Biochemist: The target is a Brevibacterium protein containing a microcin J25-processing protein McjB C-terminal domain: MVVPRPSFNGGIIRRVRTLVTIGSAKLLATRRPATIEKILRRVAVRCRPATAESSLSLRRDVEALSVTCAGEGCLPRSIAICLLSAQAGLRWPTWKTGVTLEPFRAHAWVECGDKPIGEPKDFRAGDYLVTIEIGAGRDW

The starting minibinder has 71 residues: SEEKRRRIRELARAAARYARRVREEIRRGGDSEESREAYRYYRQLVRLAADELARQLGDERLWEEFIRALS

Here is the predicted structure of the unmutated complex.
């Protein structure tokens, strides 16, 4: 355990809904790549862009309720943020995956207005070769 | 193009080196339920990247290289 987890500040209904959505995100993360991409694109097509504030709040909720998502599980974390955002009002932060070569790294994260949400201060999205990008399908 | 194909081969080799390093670290005492779960999701991230790049280039062999490197 390297980073302290935030505490969850919602009522029990929100907690249960968030836990179920985290479970769904973890399950989706184990599917074939084409399935992950297809499902996320299908949800995103109905959504408008999310705000940075709401996306950060959802990220904190996910990290509060999942040790894996608070740590090294960036794939299910990013998916959970997107699915929760869609549930909360058909909003969608841009979902991205990318790789670096030297050293090799693979990462998944979300952005609002080209700003990565909740990543460390030294995170540089520009260092990544973005491999998949799924933005909201509707305008503001 | 040839430049894009070369870059993807470099990525495949880098991913393979990293995957071997991670498996070795798990074997040496970093092994826990959390680290195994995290490695499985990391493999999925690499598969996502490889699948997209192979699709863009139409080169199924690079995809197979990435998958073998992660086994």
């Amino acid at each position: 355990m390297v980073v302290p987890r935030p505490s969850f500040n919602g009522g029990i209904i929100r907690r249960v809904r968030t836990l179920v959505t985290i479970g769904s995100a973890k399950l989706l993360a184990t599917r074939r790549p084409a399935t992950i991409e297809k499902i996320l694109r299908r949800v995103a097509v109905r959504c408008r862009p999310a705000t940075a504030e709401s996306s950060l709040s959802l990220r904190r909720d996910v990290e509060a309720l999942s040790v894996t998502c608070a740590g090294e599980g960036c794939l299910p974390r990013s998916i959970a943020i997107c699915l929760l955002s869609a549930q909360a009002g058909l909003r969608w932060p841009t979902w991205k995956t990318g790789v670096t070569l030297e050293p090799f790294r693979a990462h998944a994260w979300v952005e609002c207005g080209d700003k990565p949400i909740g990543e460390p201060k030294d995170f540089r999205a520009g260092d990544y070769l973005v491999t998949i990008e799924i933005g909201a399908g509707r305008d503001w | 193009s040839e430049e894009k194909r070369r870059r993807i081969r470099e990525l495949a080799r880098a991913a393979a080196r990293y995957a071997r390093r991670v498996r070795e670290e798990i074997r040496r005492g970093g092994d826990s339920e959390e680290s195994r779960e995290a490695y499985r999701y990391y493999r999925q991230l690499v598969r996502l990247a490889a699948d997209e790049l192979a699709r863009q280039l139409g080169d199924e062999r690079l995809w197979e290289e990435f998958i073998r490197a992660l086994s």

Where does it sit?

Structural biologist: Its second helix lies across target Pro33, Leu75, Pro76 and neighboring strands, while its first meets the target loop bearing Phe104. All structures and binding effects here are computed, not measured.

Biochemist: Weaker or stronger: the binder with Glu34Leu + Asp51Tyr?

Structural biologist: Predicted stronger, so this becomes the baseline. Leu34 packs against target Val67, which glutamate only grazed, and Tyr51 extends the contact with target Pro33 to Ala34. Binder Arg55 also gains a salt bridge to target Glu37. Both new side chains plausibly cover nonpolar surface better, but their contributions can't be separated.

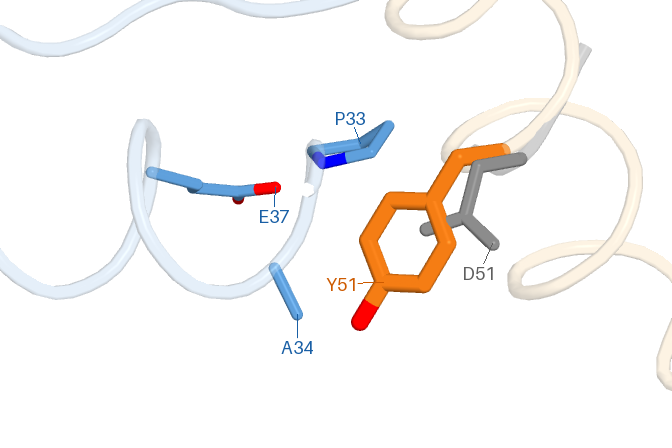
Asp51Tyr beside target Pro33, Ala34 and Glu37, with the old side chain gray, the new orange and target residues blue. Only one of the repeated predictions is pictured each time, with dashes for its possible hydrogen bonds; some don't hold up in repeat predictions, and the text doesn't count them.

Biochemist: How does Tyr41Asn + Tyr51Asp compare with the baseline?

Structural biologist: Its predicted affinity falls far short. Tyr41 lay against target Lys26, Ala29, Thr68 and Pro76, and Tyr51 against target Pro33 and Ala34. The variant can't be placed reliably, so lost aromatic packing is only an inference.

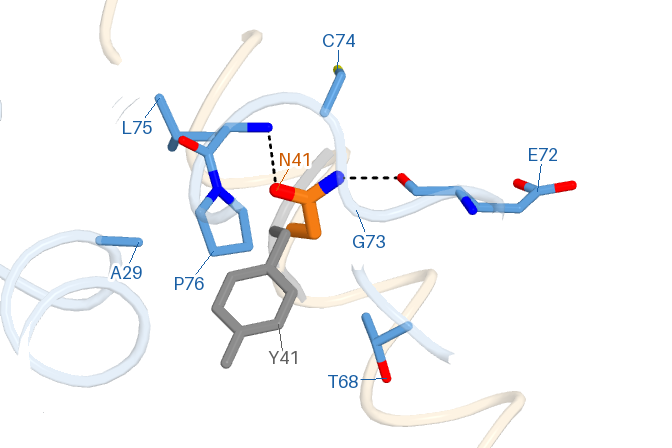
Tyr41Asn near target Ala29, Thr68 and Pro76.

Biochemist: Is Leu11Ala likely to gain or lose affinity?

Structural biologist: Likely neither. This first-helix position keeps target Leu101 but gives up Val99 and Phe104, contacts that seem dispensable. The baseline retains leucine.

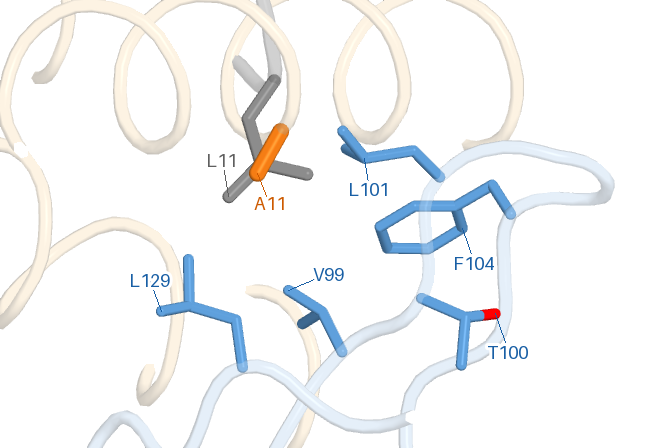
Leu11Ala beside target Val99, Leu101 and Phe104.

Biochemist: Weaker or stronger with Tyr18His + Tyr41Gln?

Structural biologist: Weaker, as modeled. His18 still touches target Phe104, but Gln41 keeps only target Pro76, and binder Glu37 loses its salt bridge to target Lys26 and hydrogen bond to target Thr68. That suggests position 41, without isolating it.

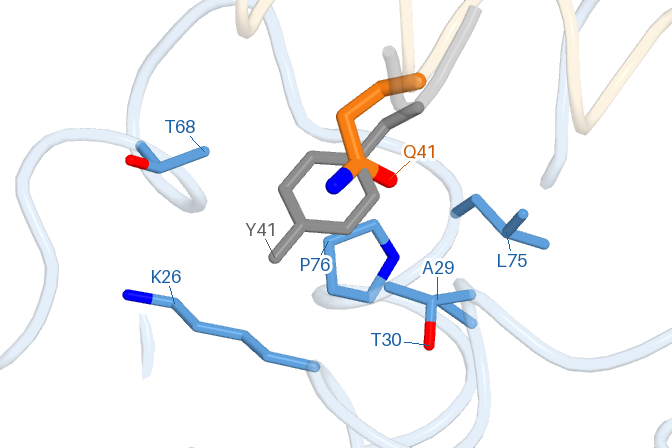
Tyr41Gln among target Lys26, Ala29, Thr68 and Pro76.

Biochemist: How does Leu34Phe measure up to the baseline?

Structural biologist: A close match in predicted affinity. Either side chain rests on target Val67, and the ring finds no additional partner. Leucine stays.

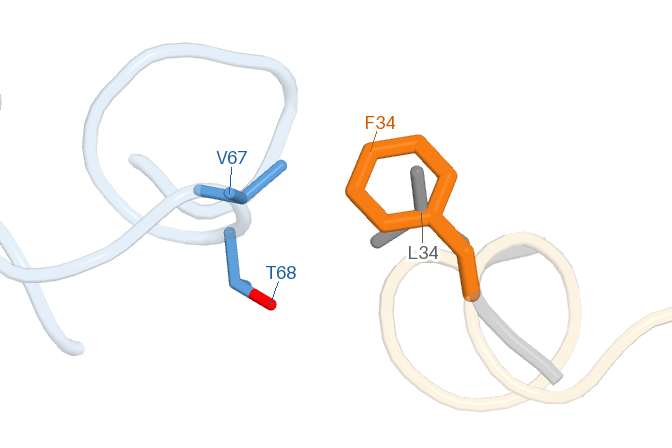
Leu34Phe beside target Val67 and Thr68.

Biochemist: Would Leu48Phe gain or lose affinity?

Structural biologist: It is predicted to lose. Leu48 nestles among target Pro33, Ile36, Leu75 and Ile132. Phenylalanine trades target Leu75 for Trp95 and Thr97. It touches more residues, but the rigid ring may fit this hollow less well.

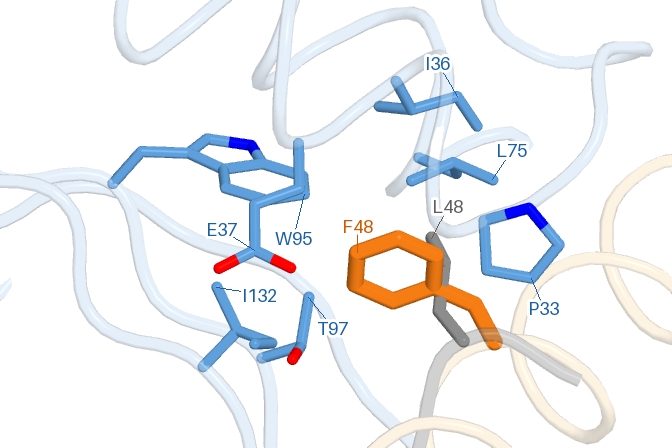
Leu48Phe among target Ile36, Leu75, Trp95 and Ile132.

Biochemist: Weaker or stronger: Tyr41Ile + Arg55Glu?

Structural biologist: Predicted far weaker, with no trustworthy bound arrangement. The changes remove the ring at 41 and put an acid where arginine paired with target Glu37. Lost packing and charge repulsion could both contribute.

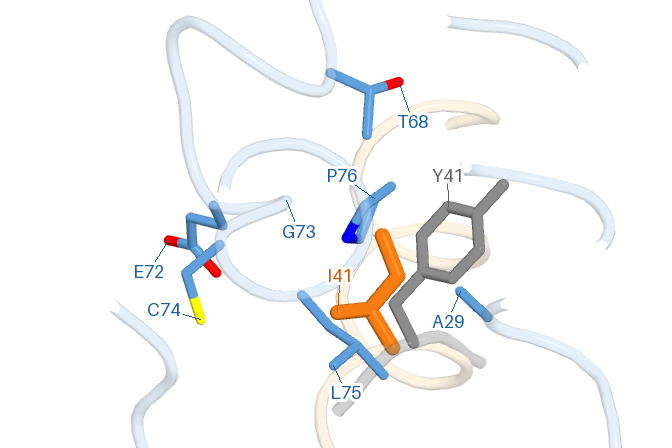
Tyr41Ile near target Ala29, Thr68 and Pro76.

Biochemist: How does Leu11Ala + Gln44Val compare?

Structural biologist: Computed affinity matches the baseline, which stands. Ala11 again reaches only target Leu101. Gln44 hydrogen-bonded to the backbone of target Ala29 and Arg31, whereas valine packs against target Ala29, Thr30 and Leu75. Nonpolar contact may compensate for those bonds.

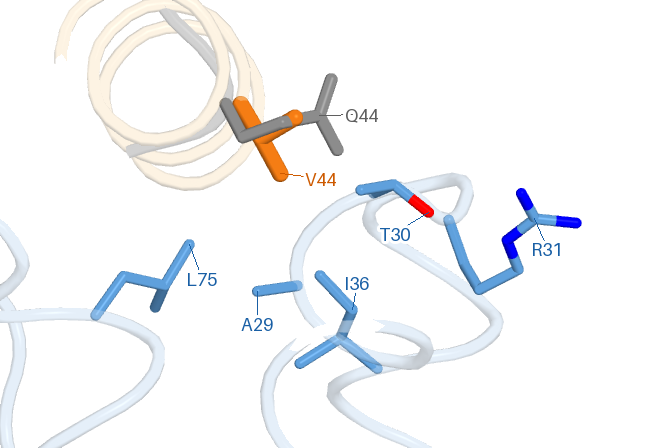
Gln44Val beside target Ala29, Thr30, Arg31 and Leu75.

Biochemist: Assess Ala15Gly + Val46Ile: gain or loss?

Structural biologist: Affinity is expected to hold, and neither change is kept. Both positions meet target Phe104. Glycine nearly loses that contact while isoleucine maintains it, suggesting some latitude around the ring.

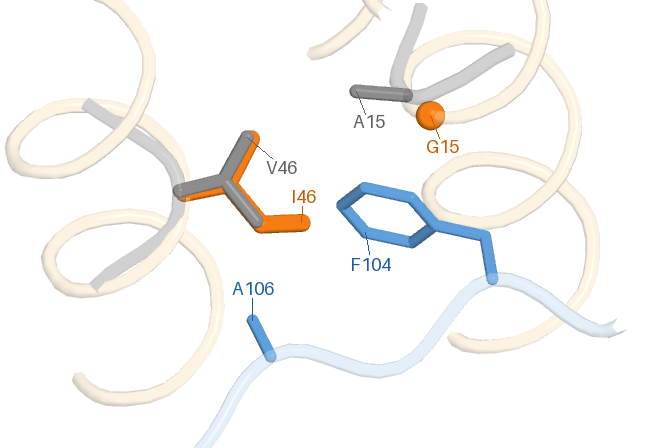
Ala15Gly + Val46Ile beside target Phe104 and Ala106.

Biochemist: Is Leu45Gln + Arg47Tyr weaker or stronger?

Structural biologist: Much weaker by prediction, and its placement is uncertain. Leu45 sat against target Thr97, Ala106, His107 and Ala108, and Arg47 against target Pro33. Burying a polar amide at 45 could be costly, though tyrosine may share the blame.

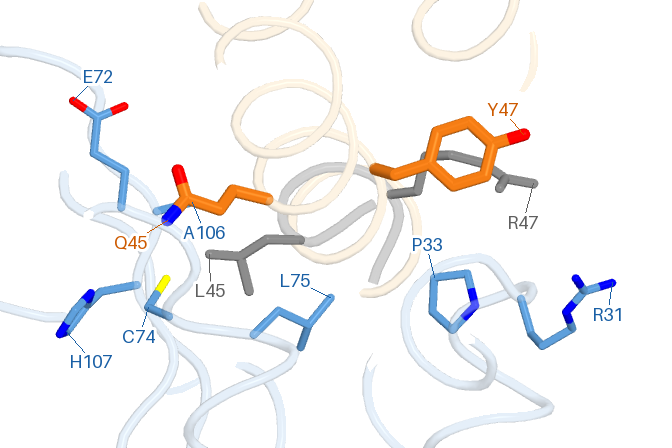
Leu45Gln + Arg47Tyr near target Pro33, Leu75, Ala106 and His107.

Biochemist: Where does Arg55Lys stand against the baseline?

Structural biologist: About level in modeled affinity. Lysine preserves the salt bridge to target Glu37, so either positive side chain seems adequate. Arginine stays.

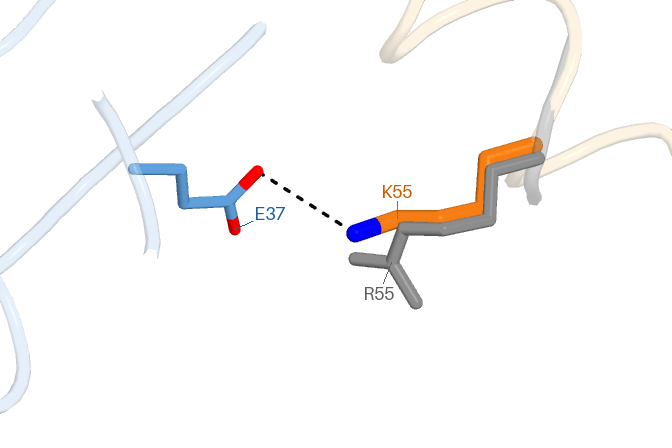
Arg55Lys beside target Glu37.

Biochemist: Should Tyr42Leu + Arg47Met gain or lose affinity?

Structural biologist: Neither is predicted, and the baseline is unchanged. Leu42 gives up tyrosine's contact with target Ala106, while Met47 leans on target Pro33 as arginine did. Neither the ring at 42 nor the charge at 47 appears essential.

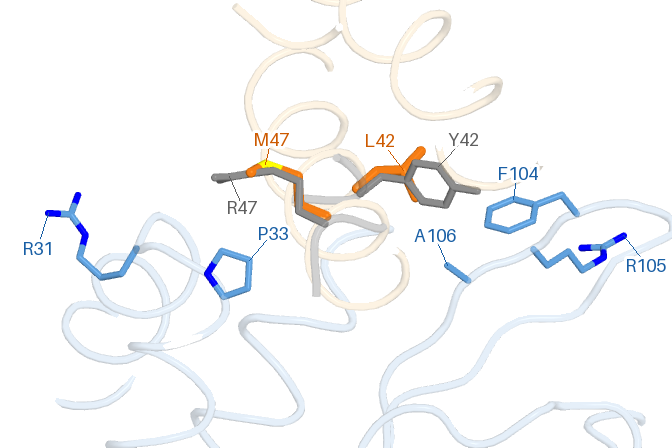
Tyr42Leu + Arg47Met near target Pro33, Phe104 and Ala106.

Biochemist: Weaker or stronger with Tyr18Glu + Glu52Ala?

Structural biologist: Predicted stronger, and both changes carry forward. Glu18 still contacts target Phe104. Ala52 keeps the packing against target Thr131 and Ile132 while removing a negative charge near target Glu37, which now hydrogen-bonds to binder Tyr51. Relieved repulsion is a plausible reason, although Glu18 may contribute.

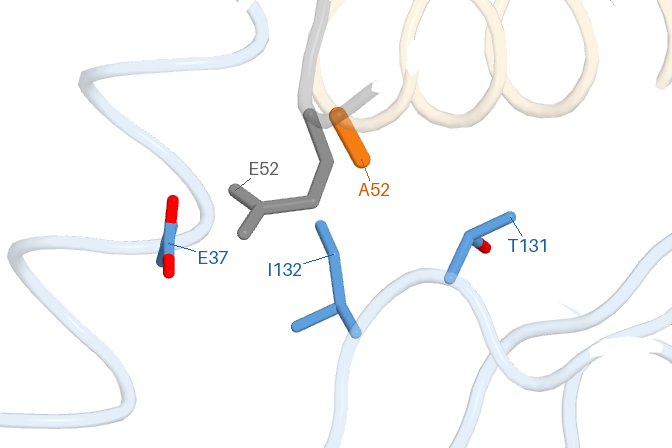
Glu52Ala beside target Glu37, Thr131 and Ile132.

Biochemist: How does Arg47Leu compare with that baseline?

Structural biologist: It comes out ahead in predicted affinity and is adopted. Leucine only brushes target Pro33, where arginine packed, and binder Ala14 picks up target Phe104. These contacts don't readily explain the gain.

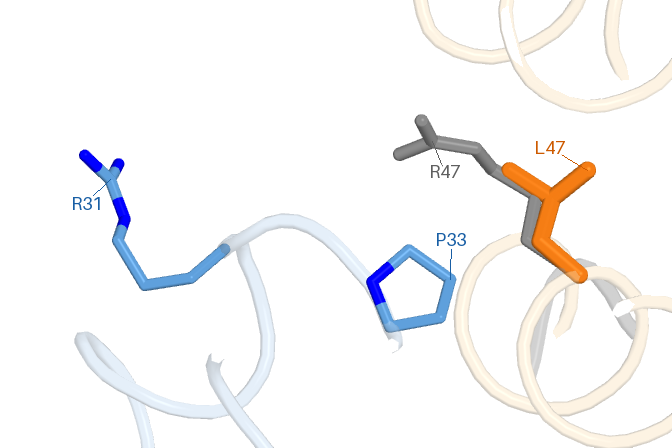
Arg47Leu beside target Arg31 and Pro33.

Biochemist: Is Leu70Ala likely to gain or lose?

Structural biologist: Computed affinity holds, despite a few added contacts elsewhere. Neither side chain at this third-helix position consistently reaches the target. Leucine remains.

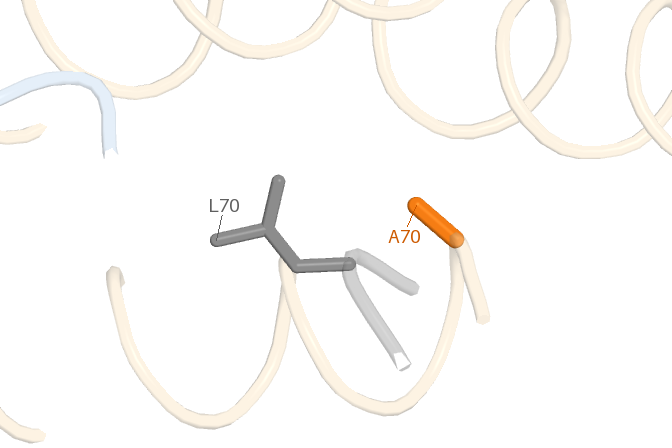
Leu70Ala, with the old binder laid onto the new pose and no target residue close enough to draw.

Biochemist: Weaker or stronger: Ser35Glu + Gln56Arg?

Structural biologist: Stronger in the prediction, making it the new baseline. Gln56 skimmed target Thr131, whereas Arg56 hydrogen-bonds to the backbone of target Val130. Position 35 has no lasting target contact either way, so arginine is the likelier contributor, though it isn't tested alone.

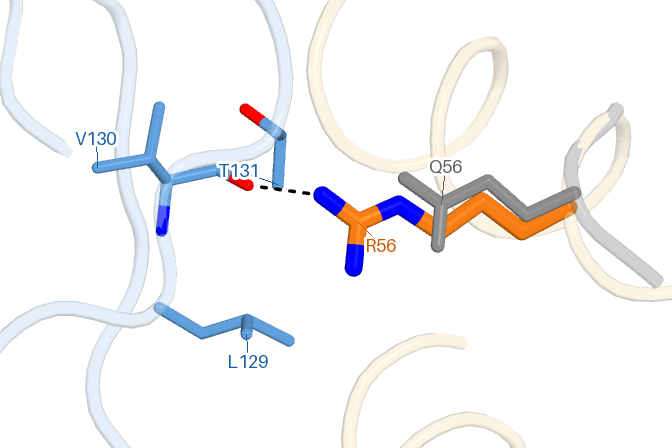
Gln56Arg beside target Leu129, Val130 and Thr131.

Biochemist: How does Tyr41Ile + Tyr51Asn compare?

Structural biologist: It falls short in predicted affinity. Of the tyrosines' target partners, Ile41 retains only Pro76 and Asn51 only Pro33. Both smaller side chains presumably leave useful surface uncovered.

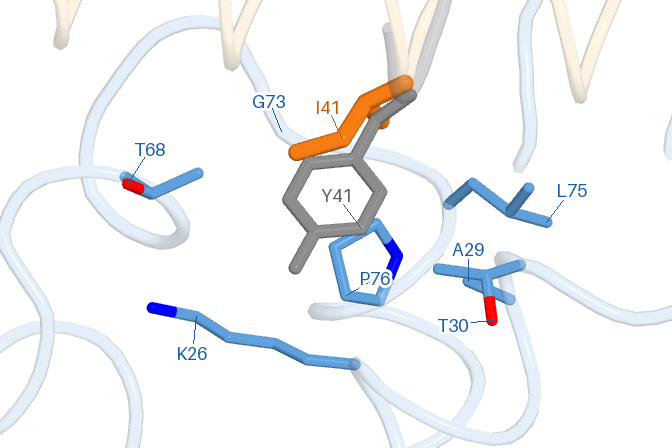
Tyr41Ile among target Lys26, Ala29, Thr68 and Pro76.

Biochemist: Would Ala15Gly + Tyr41Ile gain or lose affinity?

Structural biologist: A large loss is predicted. Gly15 hardly reaches target Phe104, and Ile41 meets target Gly73 and Pro76 but abandons Lys26, Ala29 and Thr68. Glycine was tolerated alongside Val46Ile, which casts suspicion on position 41, though the changes may compound each other.

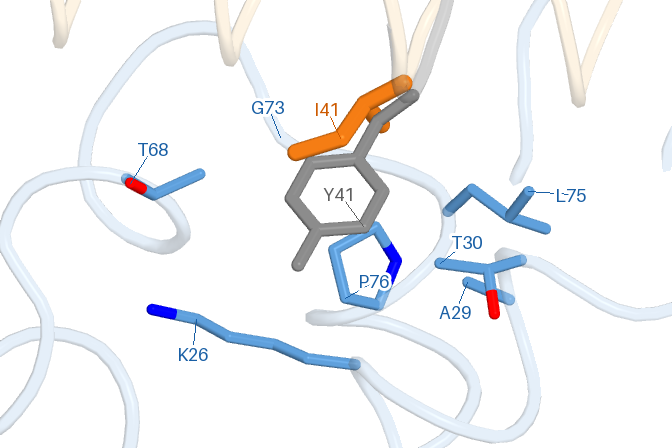
Tyr41Ile near target Lys26, Thr68, Gly73 and Pro76.

Biochemist: Which design is best overall?

Structural biologist: The one carrying Tyr18Glu + Glu34Leu + Ser35Glu + Arg47Leu + Asp51Tyr + Glu52Ala + Gln56Arg, predicted to bind far better than the start: SEEKRRRIRELARAAAREARRVREEIRRGGDSELEREAYRYYRQLVLLAAYALARRLGDERLWEEFIRALS

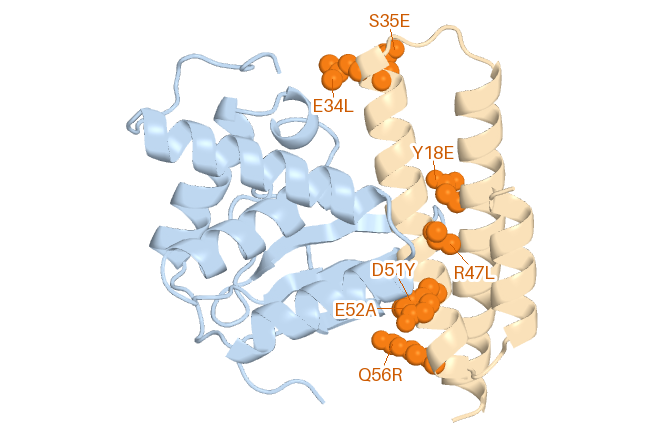
The final complex, with the target pale blue, the binder pale orange and side chains that differ from the start as orange spheres.

Biochemist: What does this target want from a binder?

Structural biologist: The predictions favor an interface carried by the second helix. Tyr41 spans target Lys26, Ala29, Thr68 and Pro76, and every variant replacing it fares worse, though always with another change. Leucines at 45 and 48 fill the space between target Leu75 and the strands. Flanking them are leucine or phenylalanine at 34, against target Val67, and tyrosine at 51, over target Pro33 and Ala34. The first helix covers target Phe104 and tolerates more variety.

Near target Glu37, the predictions favor a small neutral residue at 52 and a positive one at 55, with Arg56 reaching the target backbone. Leucine beats arginine at 47, for unclear reasons. They argue against a bulky ring at 48 and, on the evidence of paired changes, against smaller residues at 41, a polar residue at 45, and acids at 51, 52 or 55.